Target, a transcriptional regulator from Comamonadaceae (possibly a single domain of it): MNLRSYLDLLPHGDIRKFAQRLCISSVYLQQLAARLDGRRPSPGLCRRIERETDGAVTLAELRPEDWMEIWPEIAESQSAAIVPA

Starting binder, a nanobody (VHH) of 122 residues: QVQLVESGGGLVQAGASLRLSCAASGSTFDEQIEAVGWYRQAPGKQRELVAAIYKRFGLINYADSVKGRFTISRDRAKNMVYLQMNSLKPEDTAVYYCNFKIYEDYRYVNSWGQGTQVTVSS

Folding the sequences together gives this model.
């Protein structure tokens, strides 16, 4: 799911705690969720978001343009998990 | 390793109900399971999320197209995941896949079943 949708599922007040766990401001988190100015999380922040969301928000969702270049081993292993025809 | 077997698919008329079941077996520790869910793929389309249960806060996510009609549930004691599908529409026609998202070796690994066909006629 995208980051905006994930934040909308969180219990009231937990967005601030989530930003704190990521070591970023709530303002910056909301900017990332709104994709303001084409902003993408750094590769390291992407991994933290993926982990803190239990894999709900994926690396591909956070950086759709270049995630395969940044994490080619992850992209390859996810491709291999595709169900046969 | 986890193995997933889906069942409960079939051919039904629009407005009918189906219940999909996913039996999980294998040696994966329950604590490594970060999410369970259902995905679907229609011919010529990309696989899409239908519903998922996430470990954190017990969050449940549904695709907008199925909200209010489908219900995901999990029986951890029986290692079963279910999808109750009500008010089925022709656009729900797809192969439905069970998915377990497992965290190991600093990455997420998806385990998939073989799929079960759901066909909804008008």
């Amino acid at each position: 799911m995208n980051l905006r949708s994930y934040l909308d599922l969180l219990p009231h007040g937990d967005i601030r705690k989530f930003a704190q766990r990521l070591c970023i401001s709530s303002v910056y988190l909301q900017q990332l969720a709104a994709r303001l100015d084409g902003r993408r999380p750094s590769p390291g922040l992407c991994r933290r978001i993926e982990r803190e969301t239990d894999g709900a928000v994926t690396l591909a969702e956070l950086r759709p343009e270049d995630w395969m270049e940044i994490w080619p081993e992850i992209a390859e292993s996810q491709s291999a998990a595709i169900v046969p025809a | 390793q986890v193995q997933l077997v889906e069942s409960g698919g079939g051919l039904v008329q629009a407005g009918a109900s189906l219940r999909l079941s996913c039996a999980a077996s294998g040696s994966t520790f329950d604590e490594q399971i970060e999410a369970v869910g259902w995905y679907r793929q229609a011919p010529g389309k990309q696989r899409e999320l239908v519903a998922a249960i996430y470990k954190r806060f017990g969050l449940i996510n549904y695709a907008d197209s199925v909200k209010g009609r489908f219900t995901i549930s999990r029986d951890r004691a029986k290692n079963m995941v279910y999808l109750q599908m009500n008010s089925l529409k022709p656009e729900d026609t797809a192969v439905y896949y069970c998915n377990f998202k497992i965290y190991e070796d600093y990455r997420y690994v998806n385990s998939w079943g073989q799929g079960t066909q759901v066909t909804v006629s008008s």

The site centred on the target stretch from R47 to A56, where a charged helix runs into a loop containing D54 and G55. All three CDR loops of the binder met this stretch, and CDR2 also reached a largely nonpolar target patch formed by M1, Y6, L9 and L10. Residues are numbered sequentially along each chain, not by an antibody scheme. All structures and binding effects described here were computed, not measured.

## Design 1

Y103->S/Y106->V/Y108->R replaced three CDR3 tyrosines of the starting binder. Y103 had rested on target R51, Y106 had made a backbone hydrogen bond to target R47, and Y108 had covered target E50, R51, D54 and G55. The predicted interface was worse than that of the starting binder, which remained the lead. The variant could not be placed reliably, possibly because it had lost aromatic packing, although no single change could be blamed.

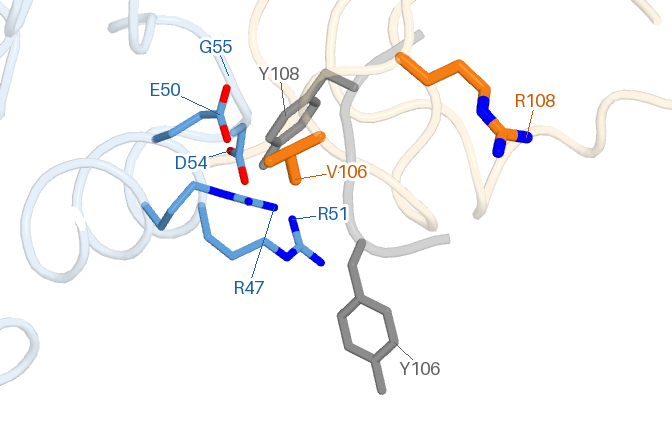
Y108->R and Y106->V overlaid on the earlier pose near target R47, E50 and R51, with old side chains gray, new ones orange and target residues blue. Throughout, dashed lines are the polar contacts of just the one model drawn; the description keeps to bonds found in a majority of the models.

## Design 2

R56->T shortened a CDR2 arginine that formed a salt bridge with target E52 but lay near the like charge of target R21. The change left predicted binding essentially as it was and was not kept. The binder took a different pose, with T56 hydrogen-bonded to target S42 and touching G44 and L45, so the comparison said little about threonine at the original site.

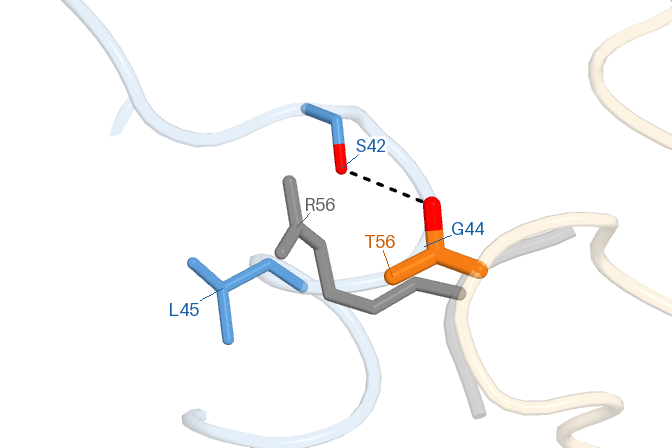
R56->T near target S42, G44 and L45, with the old binder overlaid on the new pose.

## Design 3

Q32->L/K101->R/Y108->F altered CDR1 and CDR3. Q32 had no steady contact, K101 touched target G55, and Y108 hydrogen-bonded to target E50 and R51. Carrying these changes, the binder was predicted to interact far more strongly, and it became the current lead.

R101 added a hydrogen bond to the backbone of target D54, F108 kept the tyrosine's packing without its hydrogen bonds, and L32 stayed out of steady contact. Binder F57 also gained contact with target F18. The new hydrogen bond was a plausible contributor, but the changes were not separated here.

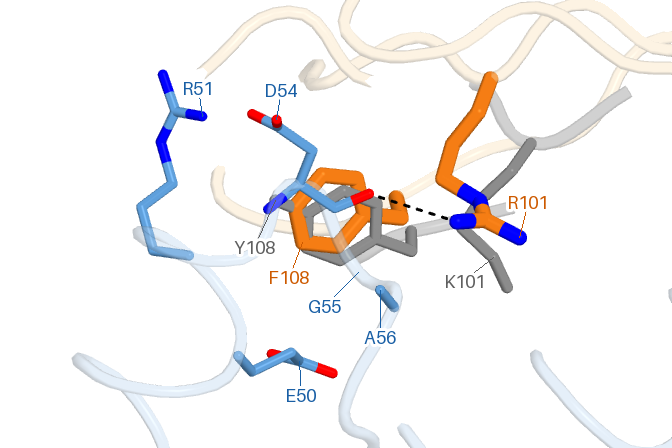
Y108->F and K101->R beside target E50, R51, D54 and G55.

## Design 4

R101->N replaced the arginine that bonded to the backbone of target D54 and lay against G55. The modelled interface was far worse than that of the current lead. No dependable pose emerged. Asparagine can donate hydrogen bonds, but it is uncharged and was probably too short to reach the target loop.

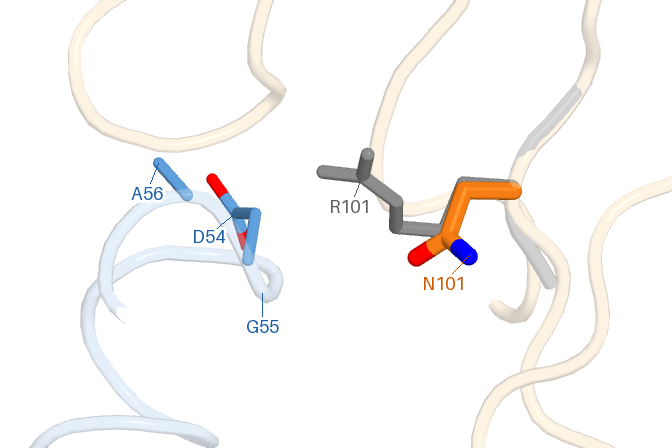
R101->N overlaid on the earlier pose near target D54, G55 and A56.

## Design 5

A35->S added a hydroxyl to a CDR1 alanine that only grazed target D54. The change sharply reduced predicted binding and left the binder's placement uncertain. So marginal a contact did not explain the loss, though the hydroxyl may have disturbed the binder's own packing.

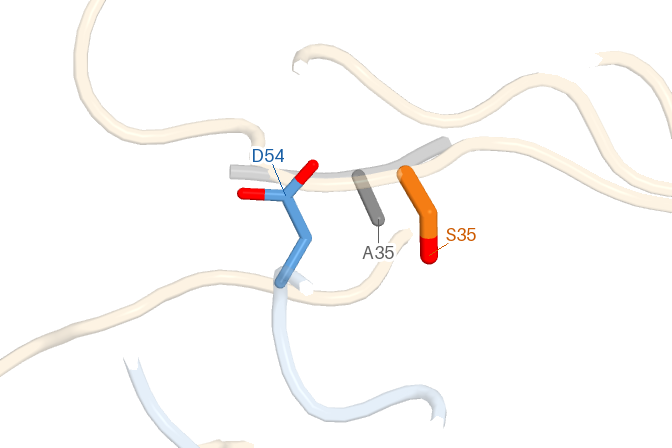
A35->S beside target D54.

## Design 6

E34->Q/Y54->I/N61->L altered CDR1 and CDR2. E34 had formed a salt bridge with target R51, Y54 had lain against target M1, D54 and A56, and N61 had touched target M1 and L9. With these changes, the expected interaction was far weaker than the current lead's, and no reliable pose was found. Losing the broad Y54 ring may have mattered, but that change was never tested alone.

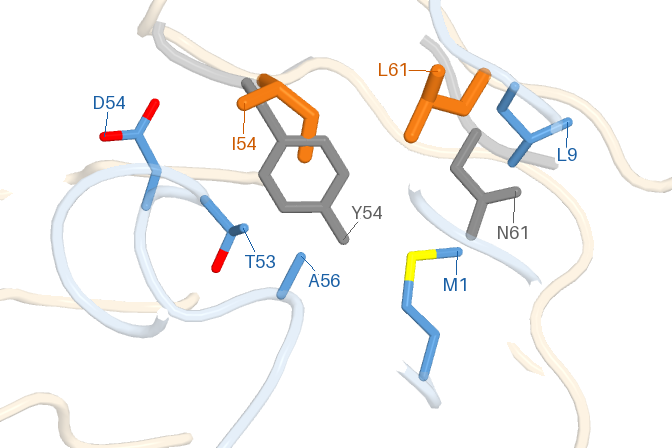
Y54->I and N61->L near target M1, L9, D54 and A56.

## Design 7

L59->V trimmed a CDR2 leucine that sat on target Y6, L9 and L10. The predicted interface was better than that of the current lead, and the change was carried forward. V59 still touched target Y6 and L9. No new contact explained the gain, although the compact, less flexible valine may have fitted this nonpolar patch more easily.

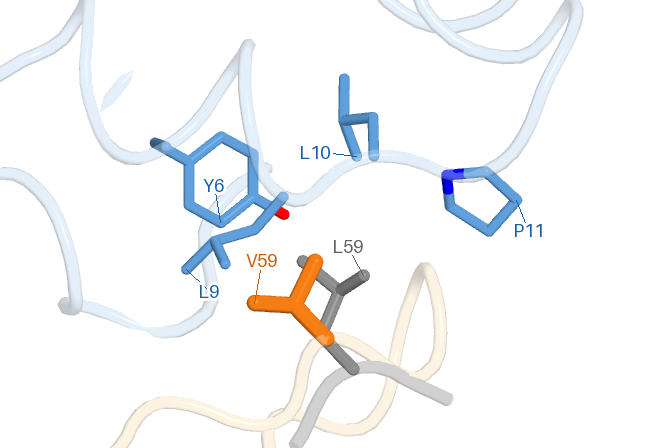
L59->V against target Y6, L9 and L10.

## Design 8

F57->G removed a CDR2 ring lodged among target L10, D14, K17, F18 and R21. The change greatly reduced computed binding, and the variant had no well-defined pose. Glycine presumably left these target side chains uncovered and may also have loosened the binder loop.

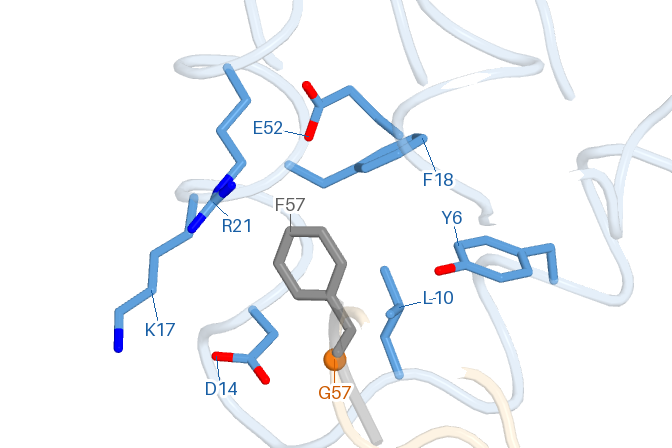
F57->G overlaid on the earlier pose near target L10, D14, K17, F18 and R21.

## Design 9

F57->Y added a hydroxyl to the same ring. Carrying it, the binder formed a predicted interaction that roughly matched the current lead's, and F57 was retained. Y57 still touched target L10, D14 and F18 and gained a hydrogen bond to E52. However, binder Y54 lost contact with target M1, and binder R56 lost its salt bridge to target D54, so gains and losses may have cancelled.

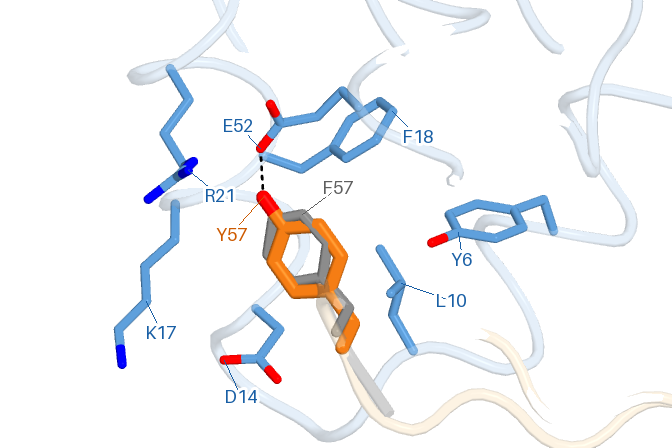
F57->Y among target L10, D14, F18 and E52.

## Design 10

Y106->H replaced a CDR3 residue whose backbone hydrogen-bonded to target R47. The modelled interface was about equal to that of the current lead, which stayed unchanged. H106 made the same bond, consistent with a main-chain contact that depends little on the side chain.

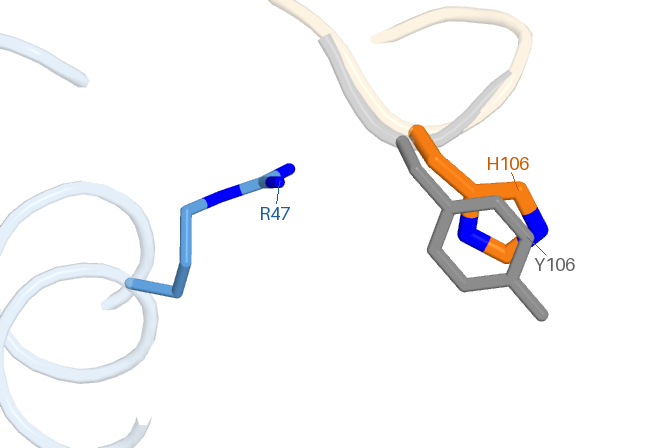
Y106->H beside target R47.

## Design 11

N61->L, now made alone, replaced the CDR2 asparagine touching target M1 and L9. The change reduced predicted binding. L61 touched only target M1, while binder Y54 lost its own contact with that residue. The bulkier leucine may have upset the local fit despite its nonpolar neighbours.

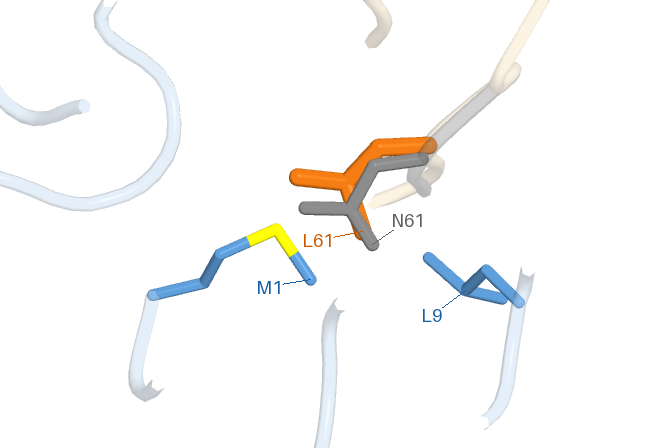
N61->L beside target M1 and L9.

## Design 12

R56->Y replaced an arginine that, in the current lead, formed salt bridges with target E52 and D54 while lying close to target R21 and R51. With tyrosine, the binder was expected to interact more weakly. Y56 kept the packing on both acidic residues and the backbone hydrogen bond to target D54. It lost the salt bridges and a hydrogen bond to the backbone of target R51, and a bulky ring offering no new polar contact probably compensated poorly.

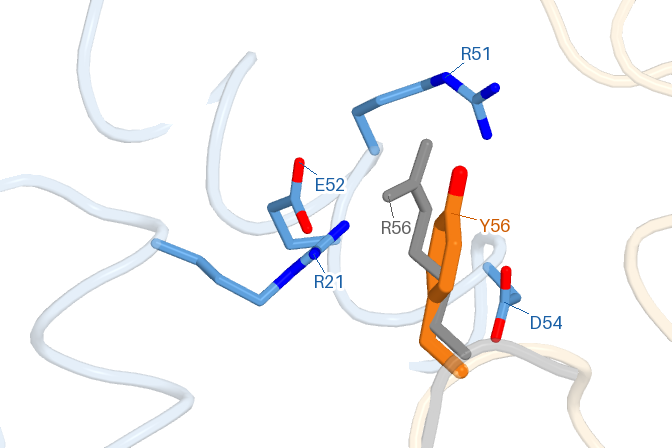
R56->Y among target R21, R51, E52 and D54.

## Design 13

V59->E put a negative charge at the position resting on target Y6 and L9. The computed interface was worse than that of the current lead. The pose shifted, and E59 made no lasting contact with the target. Burying a carboxylate against a nonpolar patch costs it its hydration, which likely disfavored the earlier arrangement.

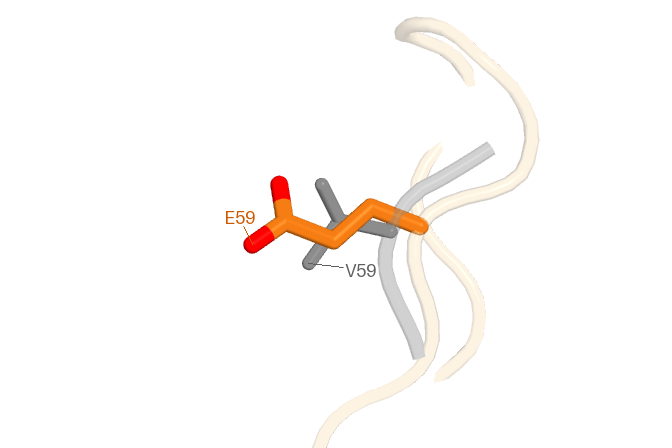
V59->E with the old binder overlaid on the new pose and no target residue near enough to draw.

## Design 14

R101->H/Y103->D/F108->H altered CDR3. R101 had bonded to the backbone of target D54, Y103 had touched target R51, and F108 had covered target E50, R51, D54 and G55. Together the changes greatly reduced predicted binding, and no trustworthy pose remained. The replacements may have sacrificed both reach and nonpolar packing, but their individual effects were unresolved.

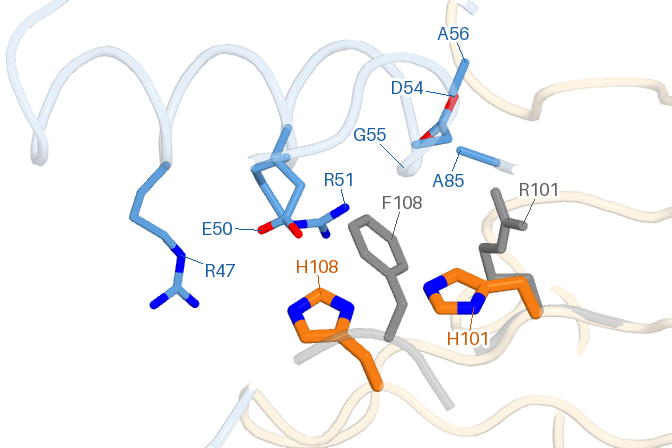
F108->H and R101->H overlaid on the earlier pose near target E50, R51, D54 and G55.

## Design 15

K55->I/F57->S/Y103->I altered CDR2 and CDR3. The K55 backbone had bonded to target D54, F57 had sat among target L10, F18 and their neighbours, and Y103 had rested on target R51. Carrying these changes, the binder formed a far weaker modelled interaction and could not be positioned with confidence. Loss of the F57 ring would fit the result of design 8, although the other changes may have contributed.

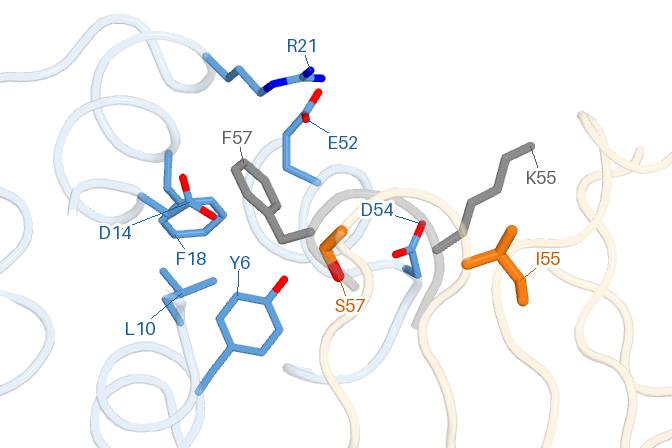
F57->S and K55->I overlaid on the earlier pose near target L10, F18 and D54.

## Design 16

R56->T was repeated on the current lead, again removing the arginine that lay between acidic and basic target residues. The predicted interface was better, and the change was carried forward. T56 kept the backbone hydrogen bond to target D54 and added one through its hydroxyl.

Relief of repulsion from target R21 and R51 probably helped, but tyrosine had also removed the charge, so threonine's small size and new bond likely mattered too. The same change had been neutral in design 2, suggesting that its value depended on the surrounding sequence and pose.

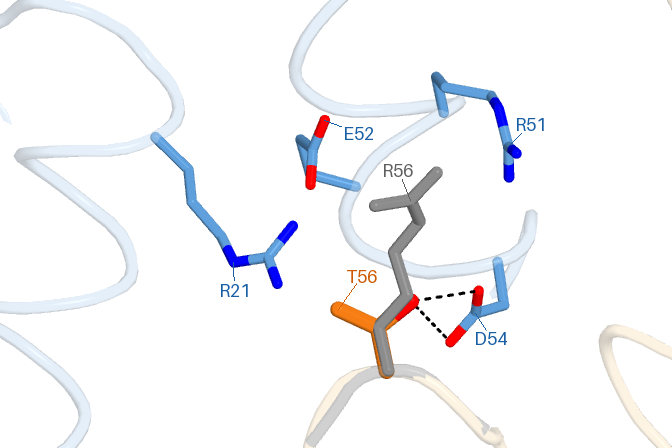
R56->T among target R21, R51, E52 and D54.

## Design 17

R101->K restored the starting lysine in place of an arginine that now bonded to the backbones of target D54 and G55. The change sharply reduced computed binding. The binder adopted another pose, with K101 against target I70 and W71 and paired with E73. Positive charge alone therefore seemed insufficient. Arginine's long reach and branched hydrogen-bonding head probably held the loop better than lysine or asparagine could.

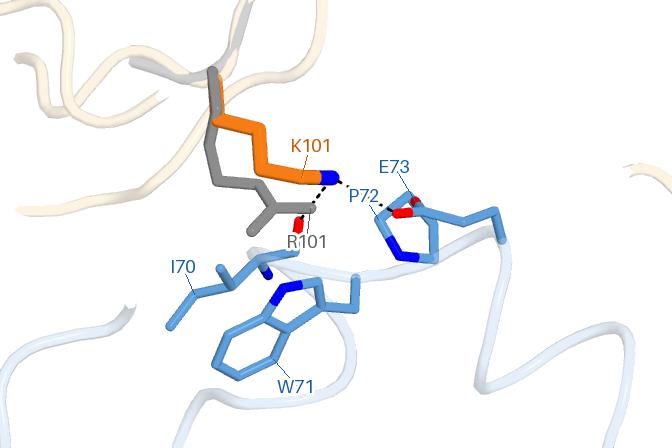
R101->K near target I70, W71 and E73, with the old binder overlaid on the new pose.

## Design 18

E34->K reversed the charge of a CDR1 residue that paired with target R51 but also pressed against the acidic target D54. With lysine, the binder was predicted to interact more strongly, and it became the current lead. K34 kept only the contact with target D54 and formed no salt bridge. Removing the repulsion between the two carboxylates apparently outweighed the lost pairing.

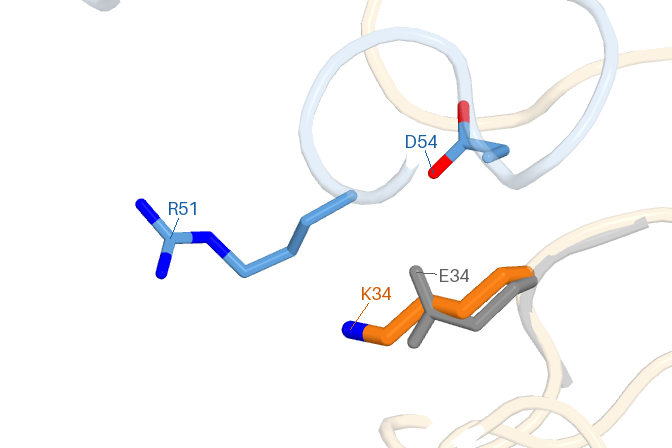
E34->K beside target R51 and D54.

## Design 19

E104->I replaced a CDR3 glutamate that had no consistent target contact. The predicted interface was about equal to that of the current lead, and the change was not kept. I104 did not engage the target either, which probably explained the indifference.

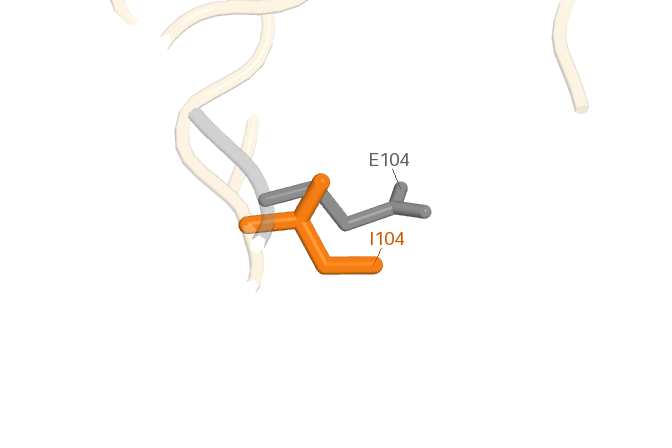
E104->I with no target residue near enough to draw.

## Final design and target preferences

The best binder was design 18, which carried Q32->L/E34->K/R56->T/L59->V/K101->R/Y108->F. Its interface was modelled with confidence, and it was predicted to bind far better than the starting binder.

Final sequence: QVQLVESGGGLVQAGASLRLSCAASGSTFDELIKAVGWYRQAPGKQRELVAAIYKTFGVINYADSVKGRFTISRDRAKNMVYLQMNSLKPEDTAVYYCNFRIYEDYRFVNSWGQGTQVTVSS

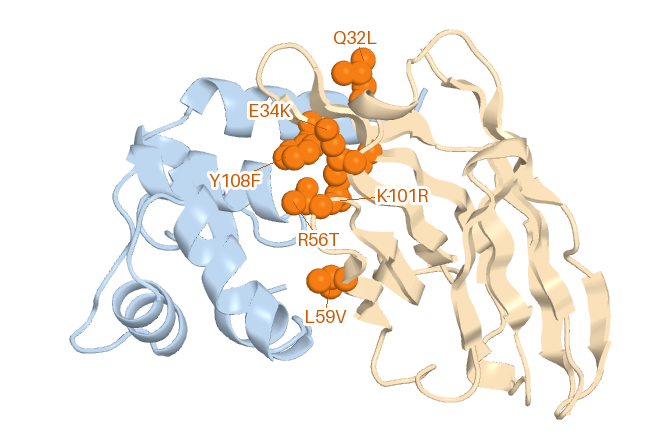
The whole final complex, with the target pale blue, the binder pale orange and side chains that differ from the start as orange spheres.

The predictions favored a binder that surrounded target D54 and G55 with hydrogen bonds. This called for arginine at binder position 101, a small hydroxyl-bearing threonine at 56, and the main chain of 55 and 56. Beside them, lysine was preferred to glutamate at 34. At both 34 and 56, a salt bridge was worth giving up, for a suitable replacement, where the residue also faced a like charge.

Packing supplied the rest of the interface. The predictions favored an aromatic ring at binder position 57, a compact nonpolar valine at 59, and retention of A35 and N61. The binder rings Y54, Y103 and F108 lay around the target loop and R51, although they were only ever changed in combination. Positions 104 and 106 tolerated the substitutions tried, and L32 had no demonstrated role. The changes to avoid, by these predictions, were removing the ring at 57, shortening R101, and introducing an acid at 59, tyrosine at 56, leucine at 61 or serine at 35.